Our target is ClpS, the ATP-dependent Clp protease adapter protein from Mastigocoleus: MSVETIEKRSTSRKIAPRYRVLLHNDPFNSMEYVVQVLLTTVPSLTQPQAVSIMMEAHTSGVALVITCALEHAEFYSETLKENGLTSTIEPED

Our starting binder is an antibody Fv, numbered sequentially along each chain: VH: EVQLVESGGGLVQPGGSLRLSCAASGFDFSDSSMSWVRQAPGKGPEWVANIFSLSGLAHYVDSVKGRFTISRDNAKNSLYLQMNSLRAEDTAVYYCARGLSSPRNKYYWGQGTLVTVSS VL: DIQMTQSPSSLSASVGDRVTVTCRASEFIFLVLNWYQQKPGKAPKVLIYAANKLQSGVPSRFSGSGSGTDFTLTISSLQPEDFATYYCQQLNPYPRTFGQGTKLEIK

The site on ClpS is mostly helical. VH, chiefly through CDR-H2, faces an acidic stretch carrying Glu71, Glu74 and Glu78. VL reaches Phe75, Glu82 and Asn83, and lays CDR-L1 against Tyr33, Gln36, Val37 and Thr40. Every structure and binding effect we discuss is predicted by computer, with no experimental measurement behind it.

## Design 1: VL F30L

We begin in CDR-L1, where VL Phe30 rests against the target's Gln36, Val37 and Thr40. Substituting leucine brings a predicted gain over the start, making this the best design so far. Leu30 keeps the same partners, so the helical patch may simply accommodate a smaller, branched side chain more easily. Elsewhere, VH Leu54 picks up the target's Leu70, while VL Lys53 leaves Tyr33.

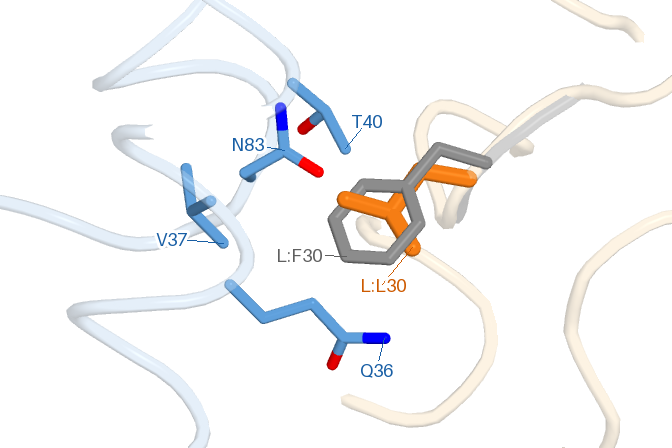
VL F30L, with the old side chain in gray, the new one in orange, and the target's Gln36, Val37, Thr40 and Asn83 in blue. Only one of the repeated predictions is pictured each time, with dashes for its possible hydrogen bonds; the discussion ignores those that don't recur across predictions.

## Design 2: VH F52Y

In CDR-H2, VH Phe52 lies across the target's Glu74, Phe75 and Glu78. With tyrosine there, the design scores level with the best so far, and we keep phenylalanine. The ring holds the same contacts, and its added hydroxyl seems to contribute little.

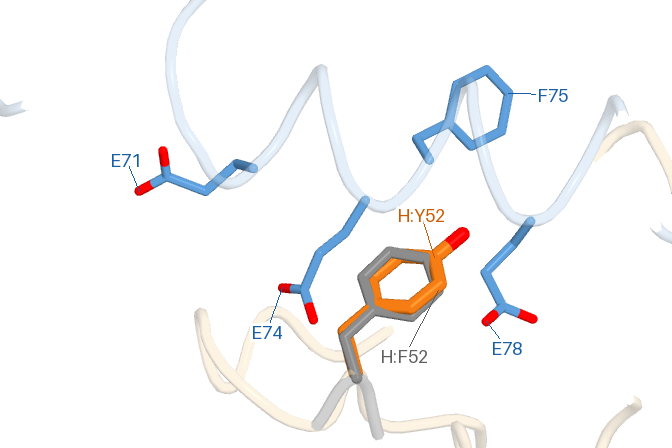
VH F52Y beside the target's Glu71, Glu74, Phe75 and Glu78.

## Design 3: VH F52R + VL V32T

Now that same ring becomes arginine, and VL Val32, which sits against the target's Glu82, becomes threonine. The pair is predicted to bind worse. Arg52 forms a salt bridge with Glu78, but both it and VL Tyr94 are out of contact with Phe75, and Thr32 only grazes Glu82 and Asn83. Perhaps the charge pair cannot repay the lost aromatic packing, though either substitution could contribute.

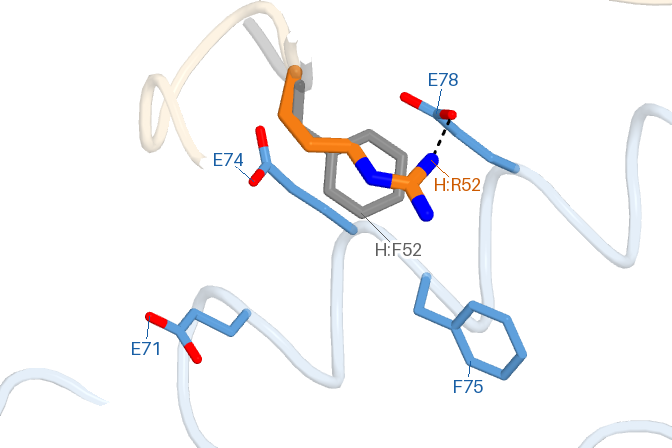
VH F52R with the target's Glu71, Glu74, Phe75 and Glu78.

## Design 4: VL A50K

VL Ala50, in CDR-L2, tucks against the target's Asn83. Lysine here is inferior by the score. It hydrogen-bonds to Asn29 and touches Gly84, but gives up the packing on Asn83, while VL Lys53 loses Gly84. The long side chain probably competes with its neighbour for the same loops.

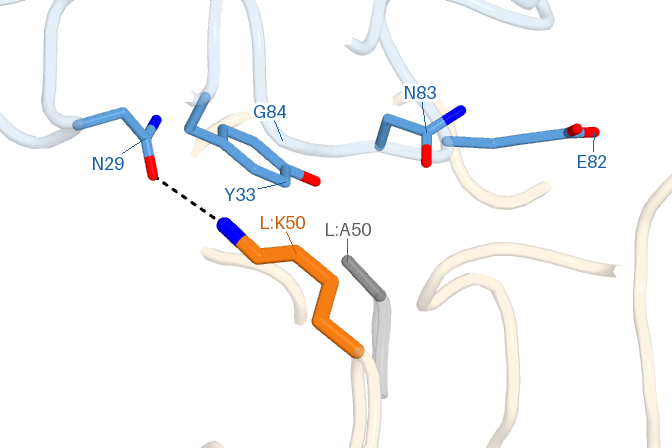
VL A50K among the target's Asn29, Tyr33, Glu82, Asn83 and Gly84.

## Design 5: VH S55Y + VL Y94D

VH Ser55 touches the target's Leu70 and Glu71 and hydrogen-bonds to Glu74 through both backbone and side chain. VL Tyr94 leans on Phe75. Changing them to tyrosine and aspartate gives a large predicted loss, with no reliable binding arrangement to inspect. A ring may not fit the serine's place, and aspartate would bring negative charge to an acidic helix, but we cannot separate the effects.

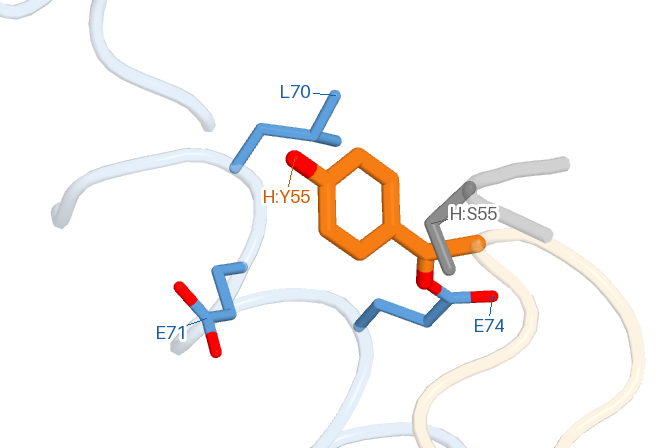
The VH S55Y site, with the target's Leu70, Glu71 and Glu74.

## Design 6: VH F52Y + VL L91F

We revisit tyrosine in place of VH Phe52, over Glu74, Phe75 and Glu78, and add phenylalanine for VL Leu91, which only brushes the target's Glu82. This scores below the best design so far. Phe91 does settle against Glu82, but VL Val32 loses that residue and VL Tyr94 loses Phe75. Since F52Y alone is neutral, the likelier cause is Phe91 crowding its neighbours.

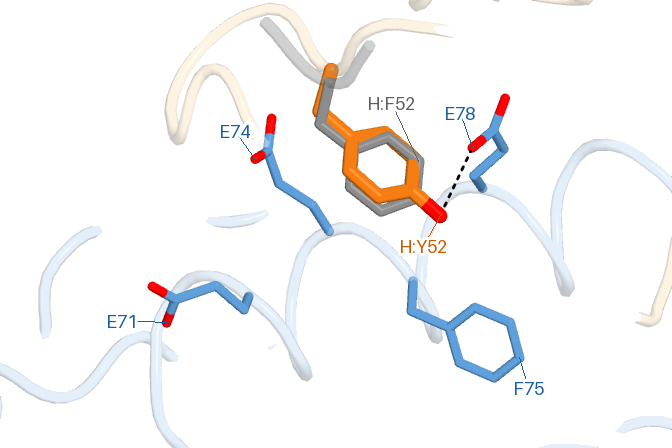
VH F52Y against the target's Glu71, Glu74, Phe75 and Glu78.

## Design 7: VH L54V + VL A50N

VH Leu54 contacts the target's Leu70 and Glu74, while VL Ala50 meets Asn83. With valine and asparagine in their places, predicted binding is essentially unchanged, and neither is carried forward. Val54 preserves the packing and a backbone hydrogen bond to Glu74, which needs no particular side chain. Asn50 makes only glancing contacts, and VL Lys53 again loses Gly84.

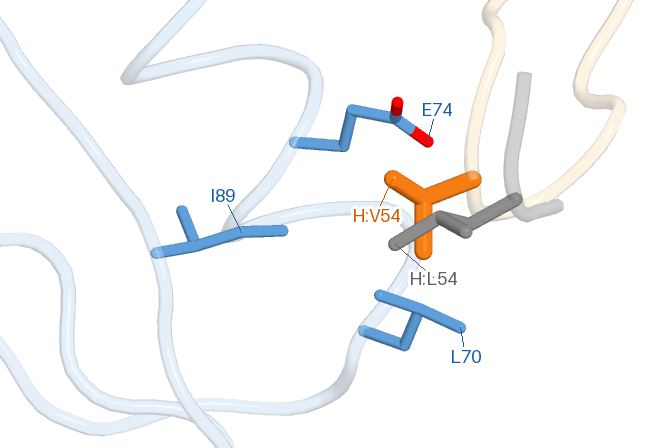
VH L54V near the target's Leu70, Glu74 and Ile89.

## Design 8: VH S33D + VL Y49F

VH Ser33, in CDR-H1, hydrogen-bonds to the target's Glu78, and the framework residue VL Tyr49 just reaches Gly84. The aspartate and phenylalanine version is predicted to bind far worse, and no trustworthy complex emerges. Chemistry points toward Asp33, which replaces a hydrogen-bond donor with a charge that should repel Glu78, although it is not tested alone.

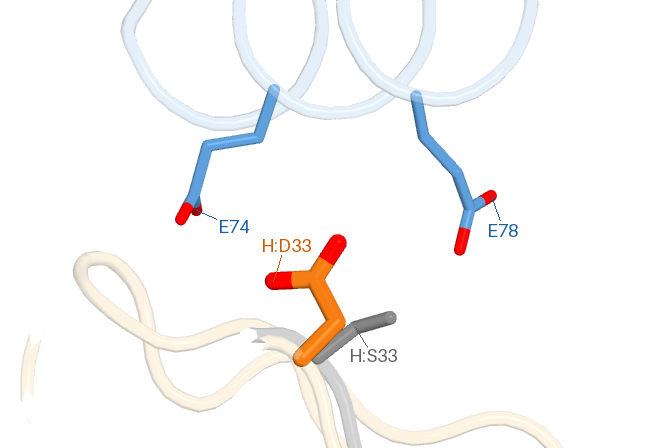
The VH S33D site, with the target's Glu74 and Glu78.

## Design 9: VH R104K + VL L31M

VH Arg104, in CDR-H3, has no lasting contact with ClpS, whereas VL Leu31 rests on the target's Tyr33. Lysine and methionine together are superior by the score, and both enter the best design so far. Met31 stays on Tyr33 and adds a backbone hydrogen bond to Asn83, and VL Leu30 now reaches Tyr33 too. Flexible methionine may let CDR-L1 settle closer. Lys104 makes no steady contact either, but we cannot exclude an indirect contribution.

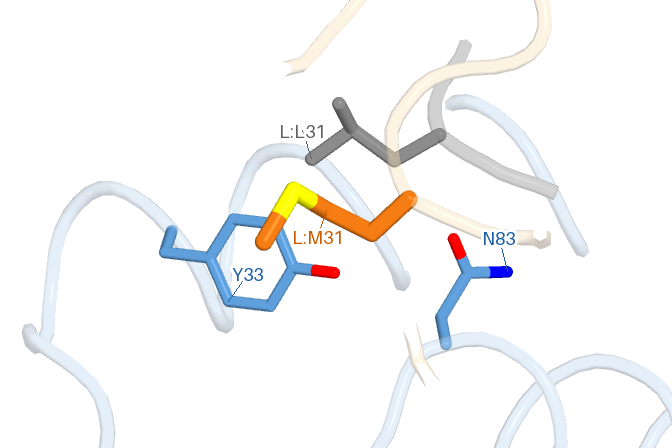
VL L31M with the target's Tyr33 and Asn83.

## Design 10: VL V32T

VL Val32, against the target's Glu82, again becomes threonine, this time alone. The result scores above the best design so far and replaces it. Thr32 stays on Glu82, and VH Leu57 gains contact with Glu71. A similarly shaped but more polar side chain may suit a charged neighbour, though no new hydrogen bond appears to explain it. This also casts suspicion on Arg52 in design 3, albeit in a different background.

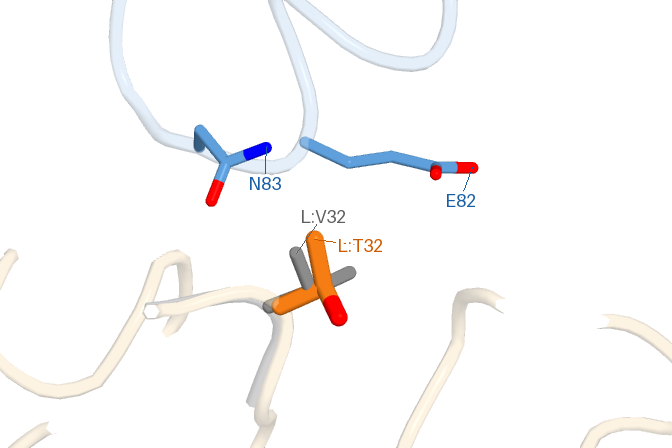
VL V32T beside the target's Glu82 and Asn83.

## Design 11: VL L30F + M31L

VL Leu30 now spans the target's Tyr33, Gln36, Val37 and Thr40, and VL Met31 engages Tyr33 and Asn83. Restoring the original phenylalanine and leucine produces a predicted loss. Phe30 misses Thr40, and Leu31 lacks the backbone bond to Asn83. That supports the idea that leucine followed by methionine seats this loop more snugly.

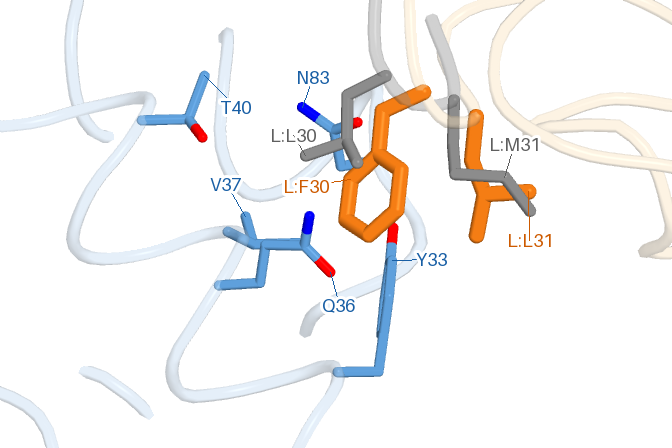
VL L30F + M31L with the target's Tyr33, Gln36, Val37, Thr40 and Asn83.

## Design 12: VH S55R + S101R

Arginine replaces both VH Ser55, hydrogen-bonded to the target's Glu74, and VH Ser101, which skims Lys81. The design is far inferior by the score, and its placement on ClpS is uncertain. Positive charge might seem to suit the glutamates, but Arg55 may be too bulky, and Arg101 could be repelled by Lys81.

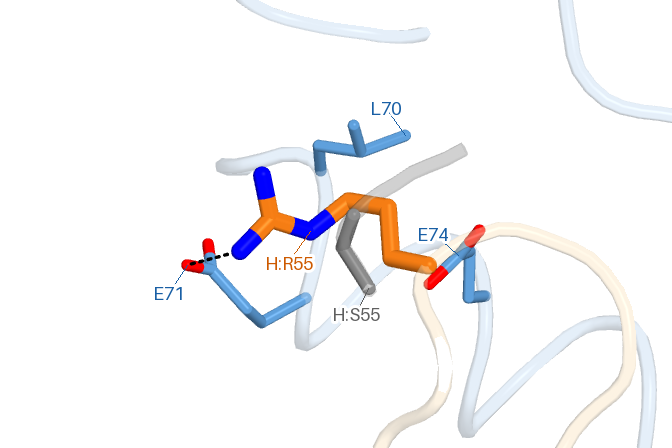
The VH S55R site, with the target's Leu70, Glu71 and Glu74.

## Design 13: VH F52M + VL L30Y

Here methionine replaces VH Phe52, over the target's Glu74, Phe75 and Glu78, and tyrosine replaces VL Leu30, on the patch from Tyr33 to Thr40. Together they score far below the best design so far, without a dependable docked structure. Losing the ring at 52 or adding one at 30 would each fit our earlier results, so the cause stays open.

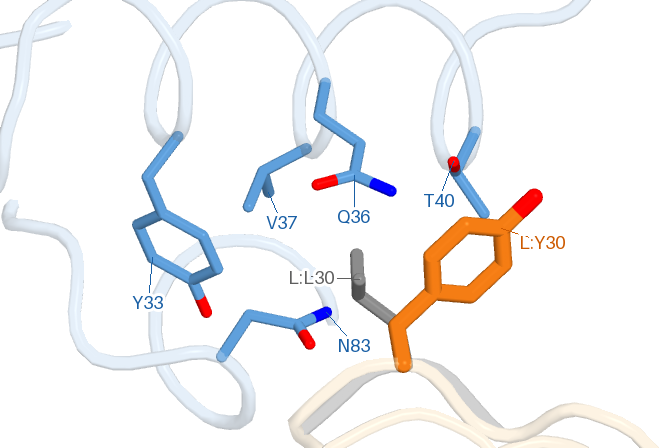
VL L30Y, laid onto the earlier design's pose, with the target's Tyr33, Gln36, Val37, Thr40 and Asn83.

## Design 14: VH S55R + VL Y94D

This design pairs arginine at VH Ser55, the partner of the target's Glu74, with aspartate at VL Tyr94, the partner of Phe75. The predicted loss is large, and the complex is too uncertain to read. Every design that enlarges Ser55 fares this way, suggesting a tight space, but each carries a second substitution that could be responsible.

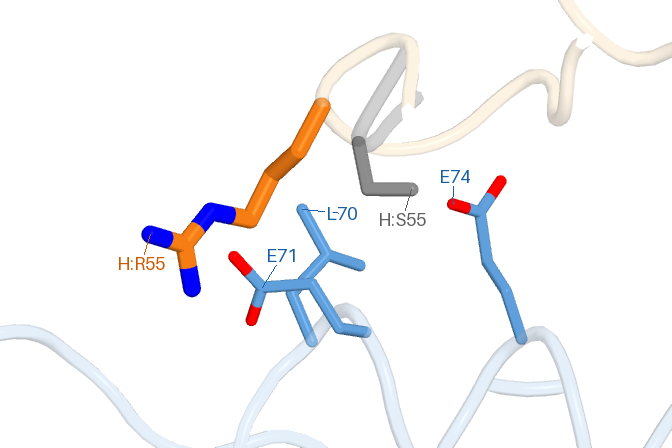
VH S55R, laid onto the earlier design's pose, with the target's Leu70, Glu71 and Glu74.

## Design 15: VL L91G

VL Leu91, in CDR-L3, by now sits firmly against the target's Glu82. With glycine, the antibody is predicted to bind worse. Gly91 hardly reaches Glu82, and new hydrogen bonds from VH Tyr107 to Glu82 and from VL Tyr94 to Glu78 do not compensate. Taken with design 6, this suggests that a medium-sized side chain fills the space best.

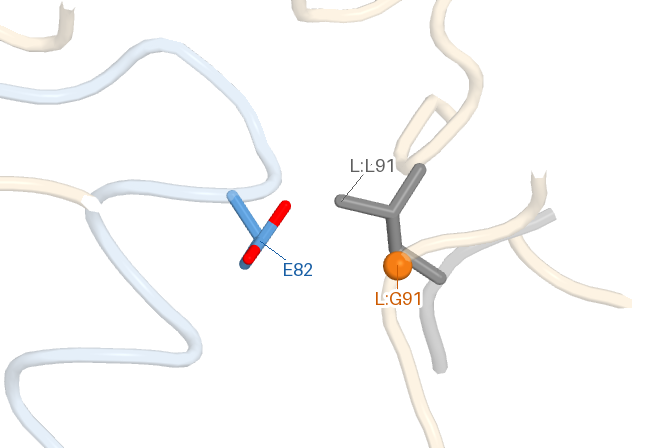
VL L91G next to the target's Glu82.

## Design 16: VH G56S + VL M31T

VH Gly56, at the edge of the target's Glu74, becomes serine, and VL Met31, which engages Tyr33 and Asn83, becomes threonine. We get a predicted loss. Thr31 keeps those contacts and even adds hydrogen bonds to both residues, while Ser56 has no stable partner. The contacts do not explain the outcome; burying a polar group or losing glycine's flexibility might.

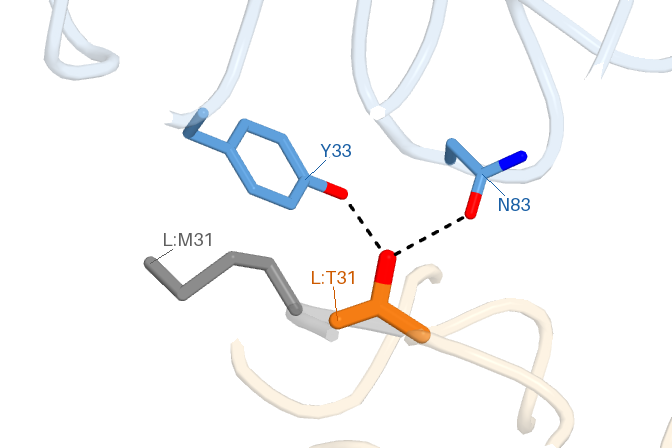
VL M31T with the target's Tyr33 and Asn83.

## Design 17: VL R96W

VL Arg96, in CDR-L3, forms a salt bridge with the target's Glu82. Tryptophan in its place scores far below the best design so far. The neutral ring scarcely meets Glu82, probably leaving that carboxylate in the interface without a countercharge. As this substitution stands alone, it is our clearest evidence for the importance of Arg96.

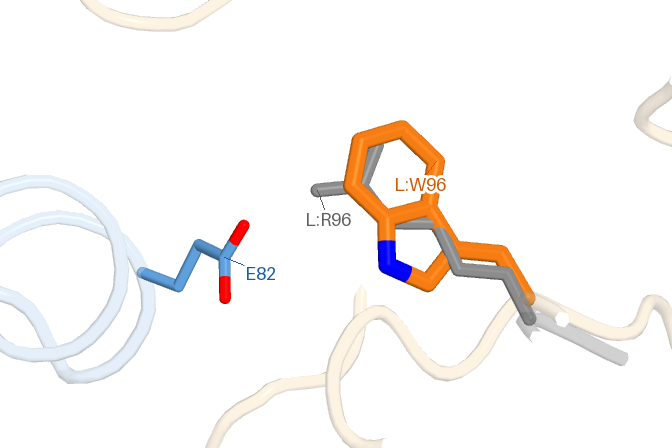
VL R96W and the target's Glu82.

## What ClpS asks of a binder

The overall best is design 10, carrying VH R104K and VL F30L + L31M + V32T: VH: EVQLVESGGGLVQPGGSLRLSCAASGFDFSDSSMSWVRQAPGKGPEWVANIFSLSGLAHYVDSVKGRFTISRDNAKNSLYLQMNSLRAEDTAVYYCARGLSSPKNKYYWGQGTLVTVSS VL: DIQMTQSPSSLSASVGDRVTVTCRASEFILMTLNWYQQKPGKAPKVLIYAANKLQSGVPSRFSGSGSGTDFTLTISSLQPEDFATYYCQQLNPYPRTFGQGTKLEIK

It is predicted to bind far better than the start, with moderate confidence in the modelled interface.

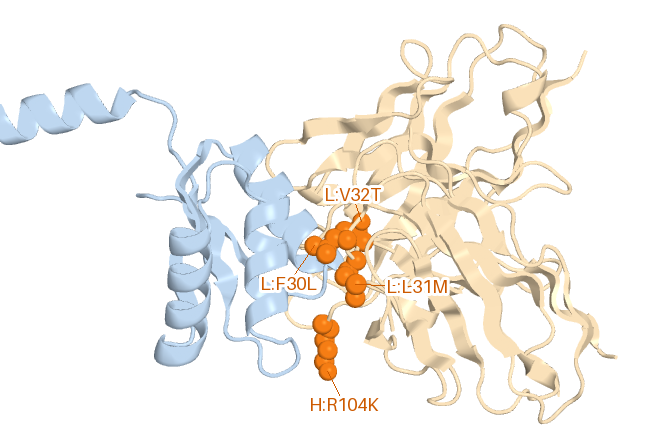
The final complex, with ClpS in pale blue, the antibody in pale orange, and side chains that differ from the start as orange spheres.

So what do the predictions favor? Around the target's Glu82, they favor arginine at VL 96 for the salt bridge, with leucine at VL 91 and threonine at VL 32 alongside. Around Tyr33, they favor leucine at VL 30 and, less directly, methionine at VL 31. Over Phe75, they favor an aromatic ring at VH 52, either phenylalanine or tyrosine.

Paired substitutions argue more tentatively for keeping tyrosine at VL 94, and small hydrogen-bond donors at VH 33 and VH 55, facing Glu78 and Glu74. The predictions caution against negative charge near those glutamates, bulk at VH 55 or VL 91, and lysine at VL 50. Above all, they favor side chains that fit while preserving their neighbours' contacts, since an extra hydrogen bond or salt bridge does not guarantee a predicted gain.